Researcher: A phenylalanine near the target's C-terminus is ringed by binder side chains. The target is the growth inhibitor PemK from Pandoraea, and the design is an 86-residue minibinder.

Target: MDVVKRGEVWVAFFDPAIGAEIKKTRPCVVLSPSAMHKRVQTVIVVPLTSSATCRYGVPVTYAGRQGVMQLSHLKSLDRTRLFRRTGTMSRHMVRDAMARLRDVFSEEPDEAVD

Starting binder: MTKKEFRKQFFKALFEIAEKEAPAIKKVAKKRGISVKEARIAFVVGYAEAMGLSKKYIRRGQPAAKKKDFKKRKEIADEIMEELAK

Computed backbone of the complex, before any changes:
């Protein structure tokens, strides 16, 4: 099985499959460090969507299309759910996603209310 | 979603990874004579650093990761990664 790398775009199964003949898949971007993927069976991914911006969305261009990496939907996923690799995000887009992630950790919570 | 909620979700995802790698974490904890909780935190902190978060940002999202323990946590995390490579 090929080693998954940071920045790769995969079609993945997000829901547990219990006797399911109908598969629901979503494209996602791998953000976990490539060095982890030789040892750790899960990956950190973010869904890739064409439809809506969200508070922590990162605009991207992939395969000539516009999309958004939904950082607000970041999750761990068993690598066996990565069904098909469709490409790789540019280095600069991965860098932007990581910068956005760091920005969330760089400021005080904005939910403080008197 | 607030930034606080996002940080919690992010670390929840890392602890889910630690849960799936629990056998290796427990083995290293036993070998080093430390709690499973301490080893789990070390793994999660090491993972977060590998993703590019600074020590300051990690403490903001995971208060149990005290600054003074960084060298020890890195050694524990590295040992867990070696165990997983077996």
């Amino acid at each position: 099985m090929d080693v998954v790398k940071r920045g790769e775009v995969w079609v993945a199964f997000f829901d547990p499959a219990i006797g399911a003949e109908i598969k629901k898949t979503r494209p996602c971007v791998v953000l976990s460090p490539s060095a982890m993927h030789k040892r750790v069976q899960t990956v950190i991914v973010v869904p890739l969507t064409s439809s809506a911006t969200c508070r922590y969305g990162v605009p991207v261009t992939y395969a000539g299309r516009q999309g958004v990496m939904q950082l607000s939907h970041l999750k761990s996923l068993d690598r066996t759910r990565l069904f098909r690799r469709t490409g790789t995000m540019s280095r600069h887009m991965v860098r932007d996603a990581m910068a956005r992630l760091r920005d969330v950790f760089s400021e005080e919570p904005d939910e403080a209310v008197d | 979603m607030t930034k606080k909620e996002f940080r919690k979700q992010f670390f929840k995802a890392l602890f889910e990874i630690a849960e799936k790698e629990a056998p290796a974490i427990k083995k290293v904890a036993k070998k080093r004579g430390i709690s499973v909780k301490e080893a789990r935190i070390a793994f999660v902190v090491g993972y977060a650093e590998a993703m590019g978060l600074s020590k300051k940002y990690i403490r903001r999202g995971q208060p149990a990761a005290k600054k003074k323990d960084f060298k020890k946590r890195k050694e524990i995390a590295d040992e867990i990664m070696e165990e997983l490579a077996k």

How do they fit together?

Modeller: That residue is target F105, surrounded by binder R7, F10, F11, L53, Y57 and R60. The binder's first helix runs from target Y56 and V104, past L74 and S76, to T42. Its second helix covers target M36 and I44, and its fourth meets target R39. All structures and outcomes here are computed predictions, with no binding measurements behind them.

Researcher: What does F6D do in the binder's first helix?

Modeller: It ranks far worse. Binder F6 nestles among target Y56, L71, S72, L101 and V104, a mostly nonpolar patch. With aspartate, the binder cannot be placed reliably, so its new contacts are unknown. Burying a charge there probably costs hydration with little in return. The starting design remains the running best.

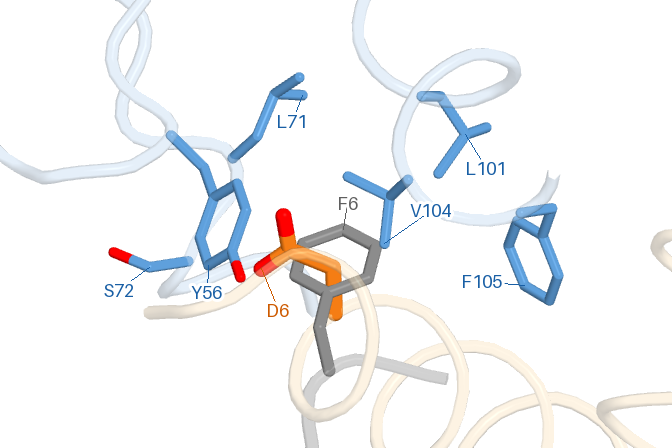
F6D is overlaid on the earlier pose near target Y56, L71, L101 and V104, with the old side chain gray, the new one orange and target residues blue. These views use one predicted model apiece and draw its polar contacts as dashes; the discussion ignores those that don't recur across predictions.

Researcher: And K20Y, farther along that helix?

Modeller: That variant ranks better and becomes the running best. Binder K20 touches target T42, whereas tyrosine reaches both T42 and D78. The rigid ring may cover this strand surface more fully than a flexible lysine. The gain comes even though binder A50 leaves target P33 and binder M51 loses its backbone hydrogen bond to target R6.

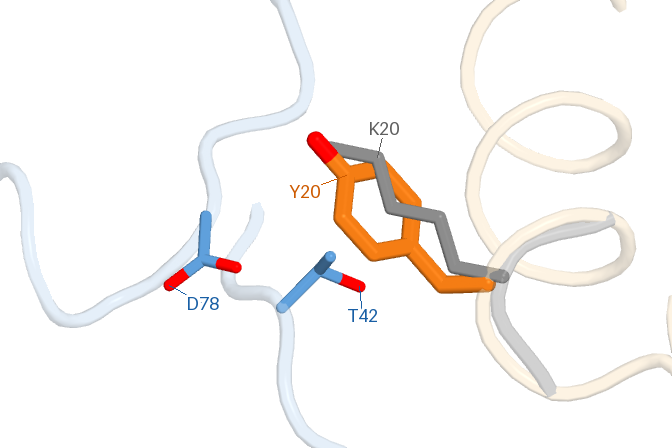
K20Y is shown with target T42 and D78.

Researcher: What about K3R, at the start of the helix?

Modeller: It ranks about the same and is not kept. Arginine preserves the backbone hydrogen bond to target Y56 and the contact with V104. However, lysine's salt bridge to target E107 disappears, and the new side chain lies near the like charge of target R55.

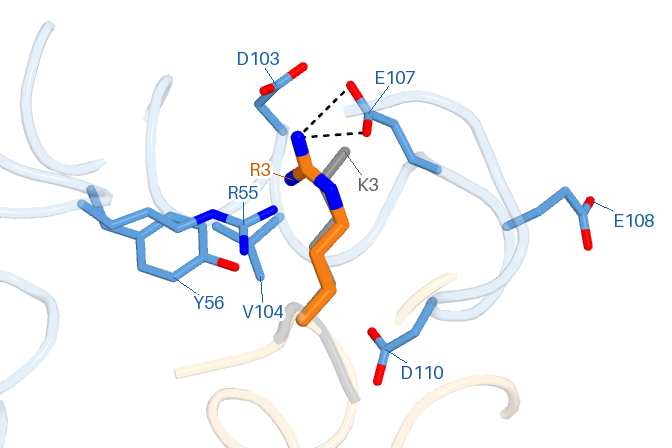
K3R appears among target R55, Y56, V104 and E107.

Researcher: Suppose it comes with a third-helix swap, as K3R+Y57M?

Modeller: The pair is superior by the score, and both swaps carry forward. Binder R3 now forms salt bridges with target D103, E108 and E111, an acidic stretch suited to arginine. Binder M57 retains the tyrosine's contacts with target R102 and F105 but drops S106. Since K3R alone makes no difference, Y57M seems to matter, either by itself or together with the repositioned arginine.

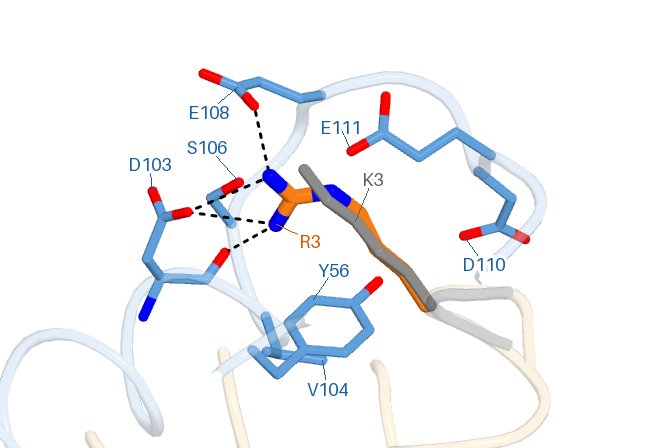
K3R is drawn with target D103, V104, E108, D110 and E111.

Researcher: How does E79D fare in the binder's fourth helix?

Modeller: The ranking is essentially unchanged, so E79 stays. Neither acid has a lasting contact with the target, and the charge is conserved. Binder R3 fits less closely against target D103, at no evident cost.

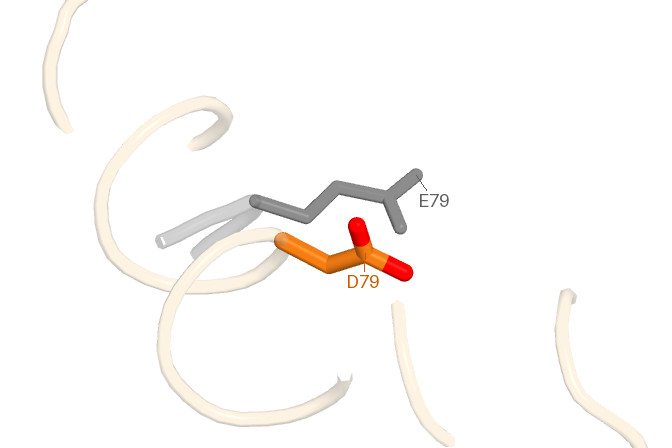
E79D is shown with no target residue close enough to draw.

Researcher: And G46A, in the second helix?

Modeller: It comes out level with the running best and is left out. Alanine generally suits a helix better than glycine, but neither engages the target here, and any benefit to the fold does not show in the ranking.

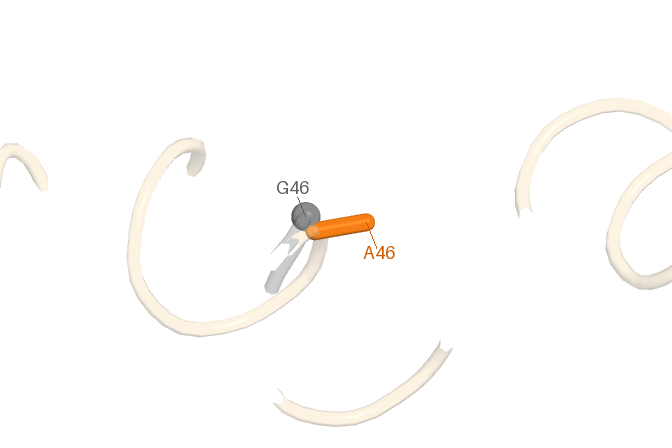
G46A appears without any target residue in drawing range.

Researcher: What happens with Q9L+Y20K, both in the first helix?

Modeller: The calculation has no real preference, and the running best stands. Binder Q9 hydrogen-bonds to the backbone of target S72 and L74, while leucine only grazes those residues and L71. Returning binder position 20 to lysine gives up target D78. Since tyrosine ranks better in the earlier comparison, leucine may be offsetting its loss, though this pair cannot establish that.

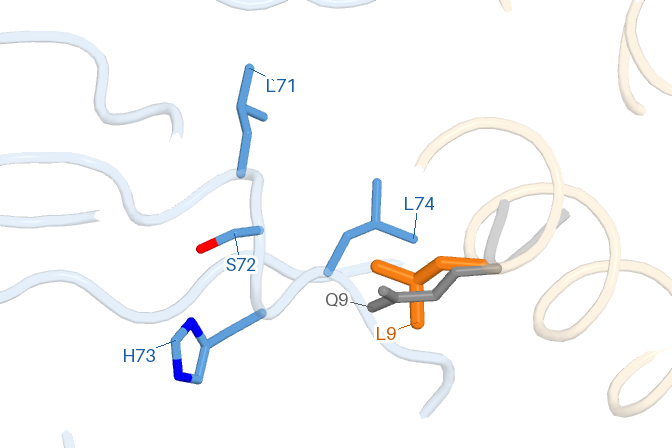
Q9L is shown beside target L71, S72, H73 and L74.

Researcher: How about E16K+L84S, in the first and fourth helices?

Modeller: This variant is inferior by the score and is dropped. Binder E16 hydrogen-bonds to target S76, which lysine hardly reaches. Binder L84 rests against target R39, and serine trades that packing for a hydrogen bond to its backbone. Other contacts shift too: binder A13 gains a backbone hydrogen bond to target S76, and binder M81 leaves target V40. Either swap could be responsible.

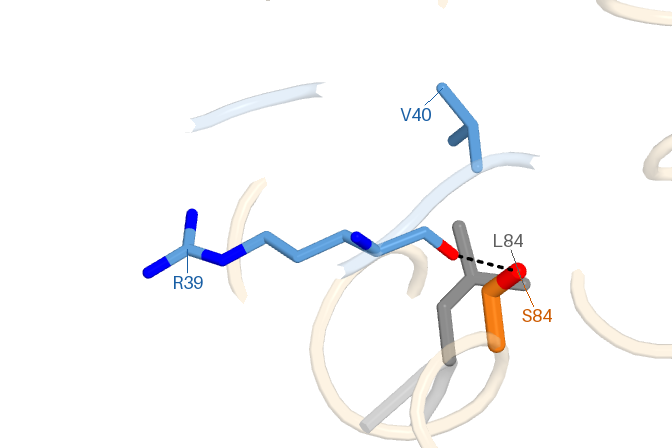
L84S is pictured with target R39 and V40.

Researcher: What of F6M+Q9L, about a helical turn apart?

Modeller: The calculation favors it, making it the running best. Binder M6 keeps the phenylalanine's contacts with target L71 and V104, adds Y56 and gives up S72 and L101. Binder L9 leans on target S72 in place of glutamine's hydrogen bonds. Binder R3 and R7 also gain hydrogen bonds to the target backbone, at V104 and S106 respectively. Neither swap can take sole credit, but comparison with F6D suggests that position 6 needs a nonpolar side chain and can do without a ring.

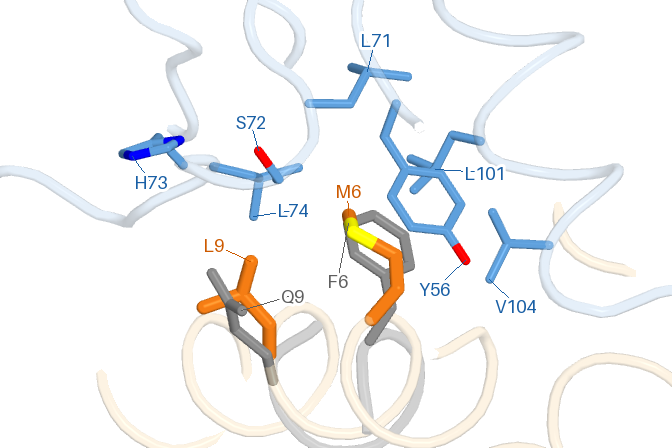
F6M+Q9L is shown with target Y56, L71, S72, L74, L101 and V104.

Researcher: And M1W+M81Y, at opposite ends of the binder?

Modeller: It ranks far worse, so both methionines stay. Tryptophan at the binder's tip touches target Y56 and S72, just as M1 does. In the fourth helix, tyrosine keeps target M36 and R39 but loses M81's contact with target V40 and its backbone hydrogen bond to target R39. Binder A85 also parts from that arginine. The bulkier rings may fit poorly, but their separate effects are unresolved.

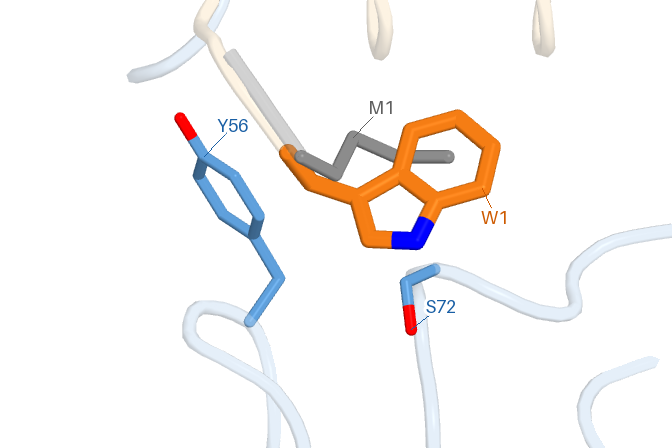
M1W is drawn next to target Y56 and S72.

Researcher: What does P23K+R73A do?

Modeller: It ranks much like the running best and is not adopted. These positions, in the binder's first and fourth helices, have no persistent target contact before or after. Replacing a proline can help a helix, but no net benefit appears here.

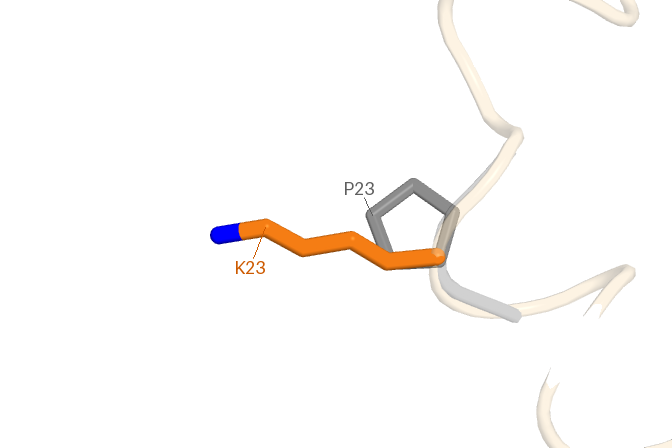
P23K is shown with no target residue near enough to include.

Researcher: What about Y47V, in the second helix?

Modeller: That swap is disfavored by the calculation, and tyrosine stays. Binder Y47 spans target M36, V40 and I44, while valine reaches only M36. Binder M81 also loses touch with target M36. Valine is nonpolar but probably too short to cover this hydrophobic patch, and its branching near the backbone is less suited to a helix.

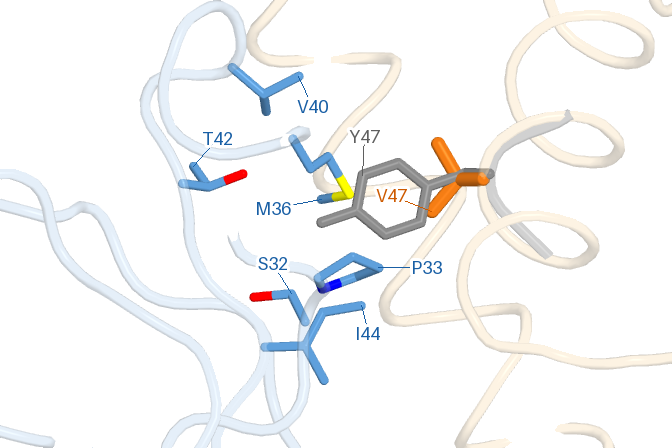
Y47V appears with target residues including M36, V40 and I44.

Researcher: And P23K+I34V?

Modeller: The result is about even, so neither swap is kept. Binder position 23 again makes no stable contact, and position 34, in a binder loop, makes none as either isoleucine or valine.

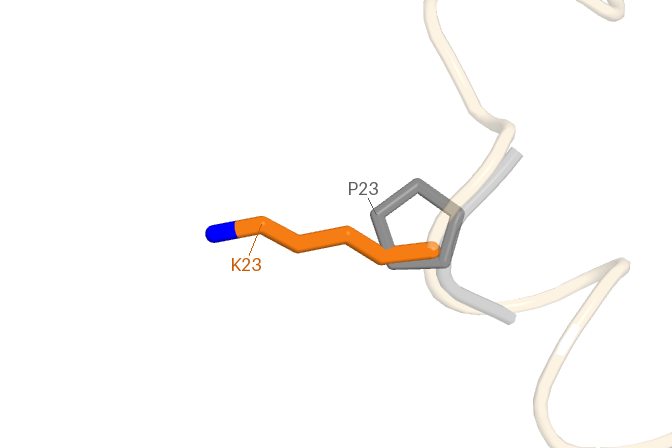
P23K is pictured without target residues, none being close enough.

Researcher: How does E19D+Q62N compare?

Modeller: It is neither superior nor inferior by the score, and the running best holds. These binder sites, in the first helix and a loop, do not engage the target in either form. Elsewhere, binder M1 gains a backbone hydrogen bond to target Y56 and binder R3 a salt bridge to target E108, so added contacts need not improve a ranking.

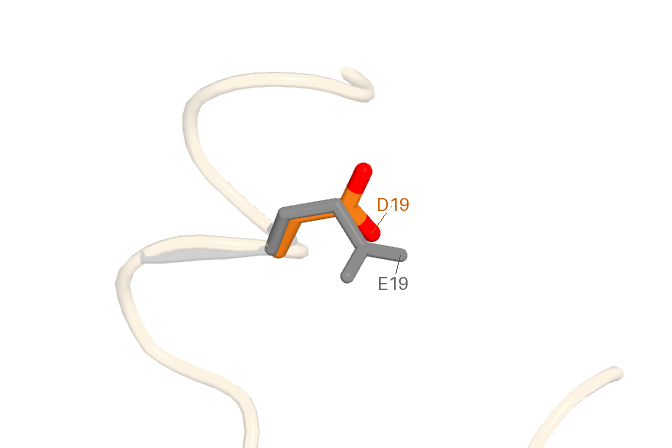
E19D is shown with no target residue within drawing distance.

Researcher: What about S54D, in the loop after the second helix?

Modeller: The ranking hardly moves, and serine stays. Neither side chain holds a contact with the target, which may explain why the added charge is tolerated. Binder A13 slips away from target K75 without apparent penalty.

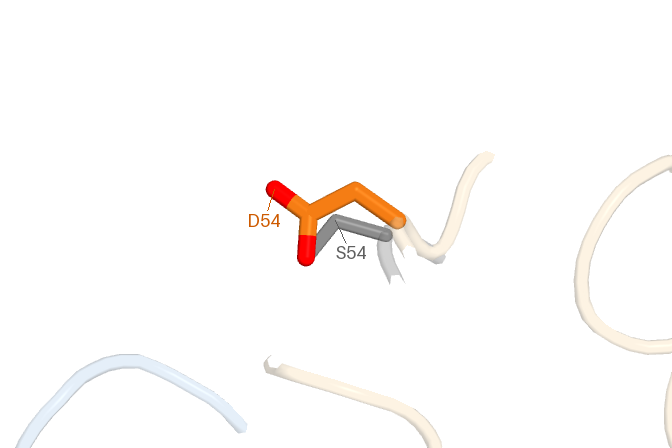
S54D appears with no target residue close enough to show.

Researcher: And the combination E19D+S54D?

Modeller: It too ranks about the same and is set aside. Like the residues they replace, both aspartates lack a regular partner on the target. Binder M1 gains its backbone hydrogen bond to target Y56, while binder A13 loses target K75.

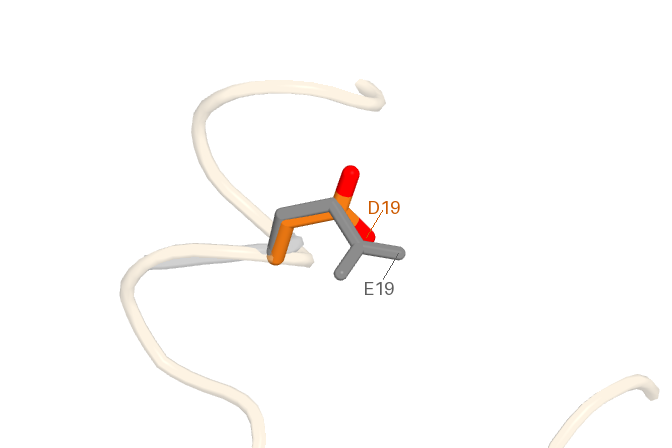
E19D is drawn without any nearby target residue.

Researcher: What happens with A13D+E21D, in the first helix?

Modeller: The calculation strongly disfavors it, and neither swap is kept. In the running best, binder A13 sits against target K75, while binder E21 touches target V40 and hydrogen-bonds to the backbone of target Q41. The variant has no dependable placement. Aspartate might crowd position 13 despite the nearby lysine, or fall short of that hydrogen bond from position 21, but both explanations are inferences.

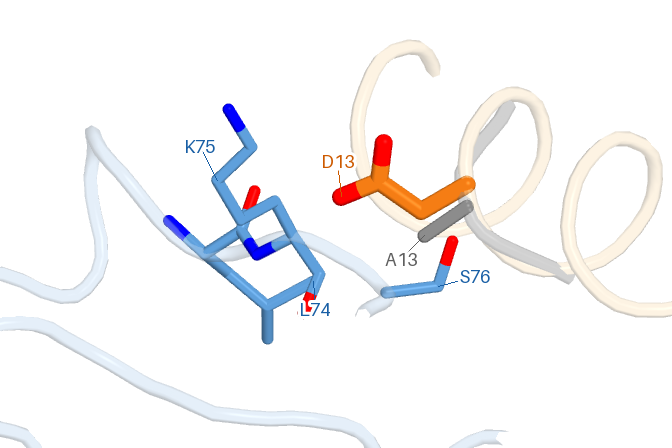
A13D is overlaid on the earlier pose beside target L74, K75 and S76.

Researcher: Which design is best overall?

Modeller: The one carrying K3R+F6M+Q9L+K20Y+Y57M. It ranks far better than the start, and its interface is predicted with confidence.

Final binder: MTRKEMRKLFFKALFEIAEYEAPAIKKVAKKRGISVKEARIAFVVGYAEAMGLSKKMIRRGQPAAKKKDFKKRKEIADEIMEELAK

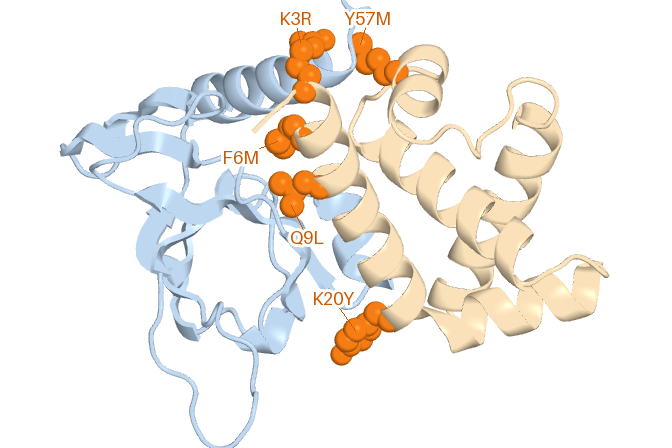
The whole final complex is shown with the target pale blue, the binder pale orange and side chains that differ from the start as orange spheres.

Researcher: So what does this target want from a binder?

Modeller: The predictions favor nonpolar coverage with polar contacts around it. That means methionine at binder position 6 against target Y56, L71 and V104, paired with leucine at binder position 9. Position 47 prefers a large side chain such as tyrosine, across target M36, V40 and I44. Binder F10, F11, L53 and M57 enclose target F105, although only position 57 is varied among them.

At the edges, the predictions favor binder Y20 reaching target T42 and D78, and binder R3 near target D103 when accompanied by binder M57. They also favor retaining binder M1, A13, E16, E21, M81 and L84, though that evidence comes from paired swaps. Of these, the glutamates supply hydrogen bonds, while M81 and L84 lie against target R39.

They argue against a negative charge at binder position 6, a short side chain at 47, aromatic rings at both 1 and 81, aspartates at both 13 and 21, and E16K+L84S. The swaps away from the interface leave the predicted ranking about where it is.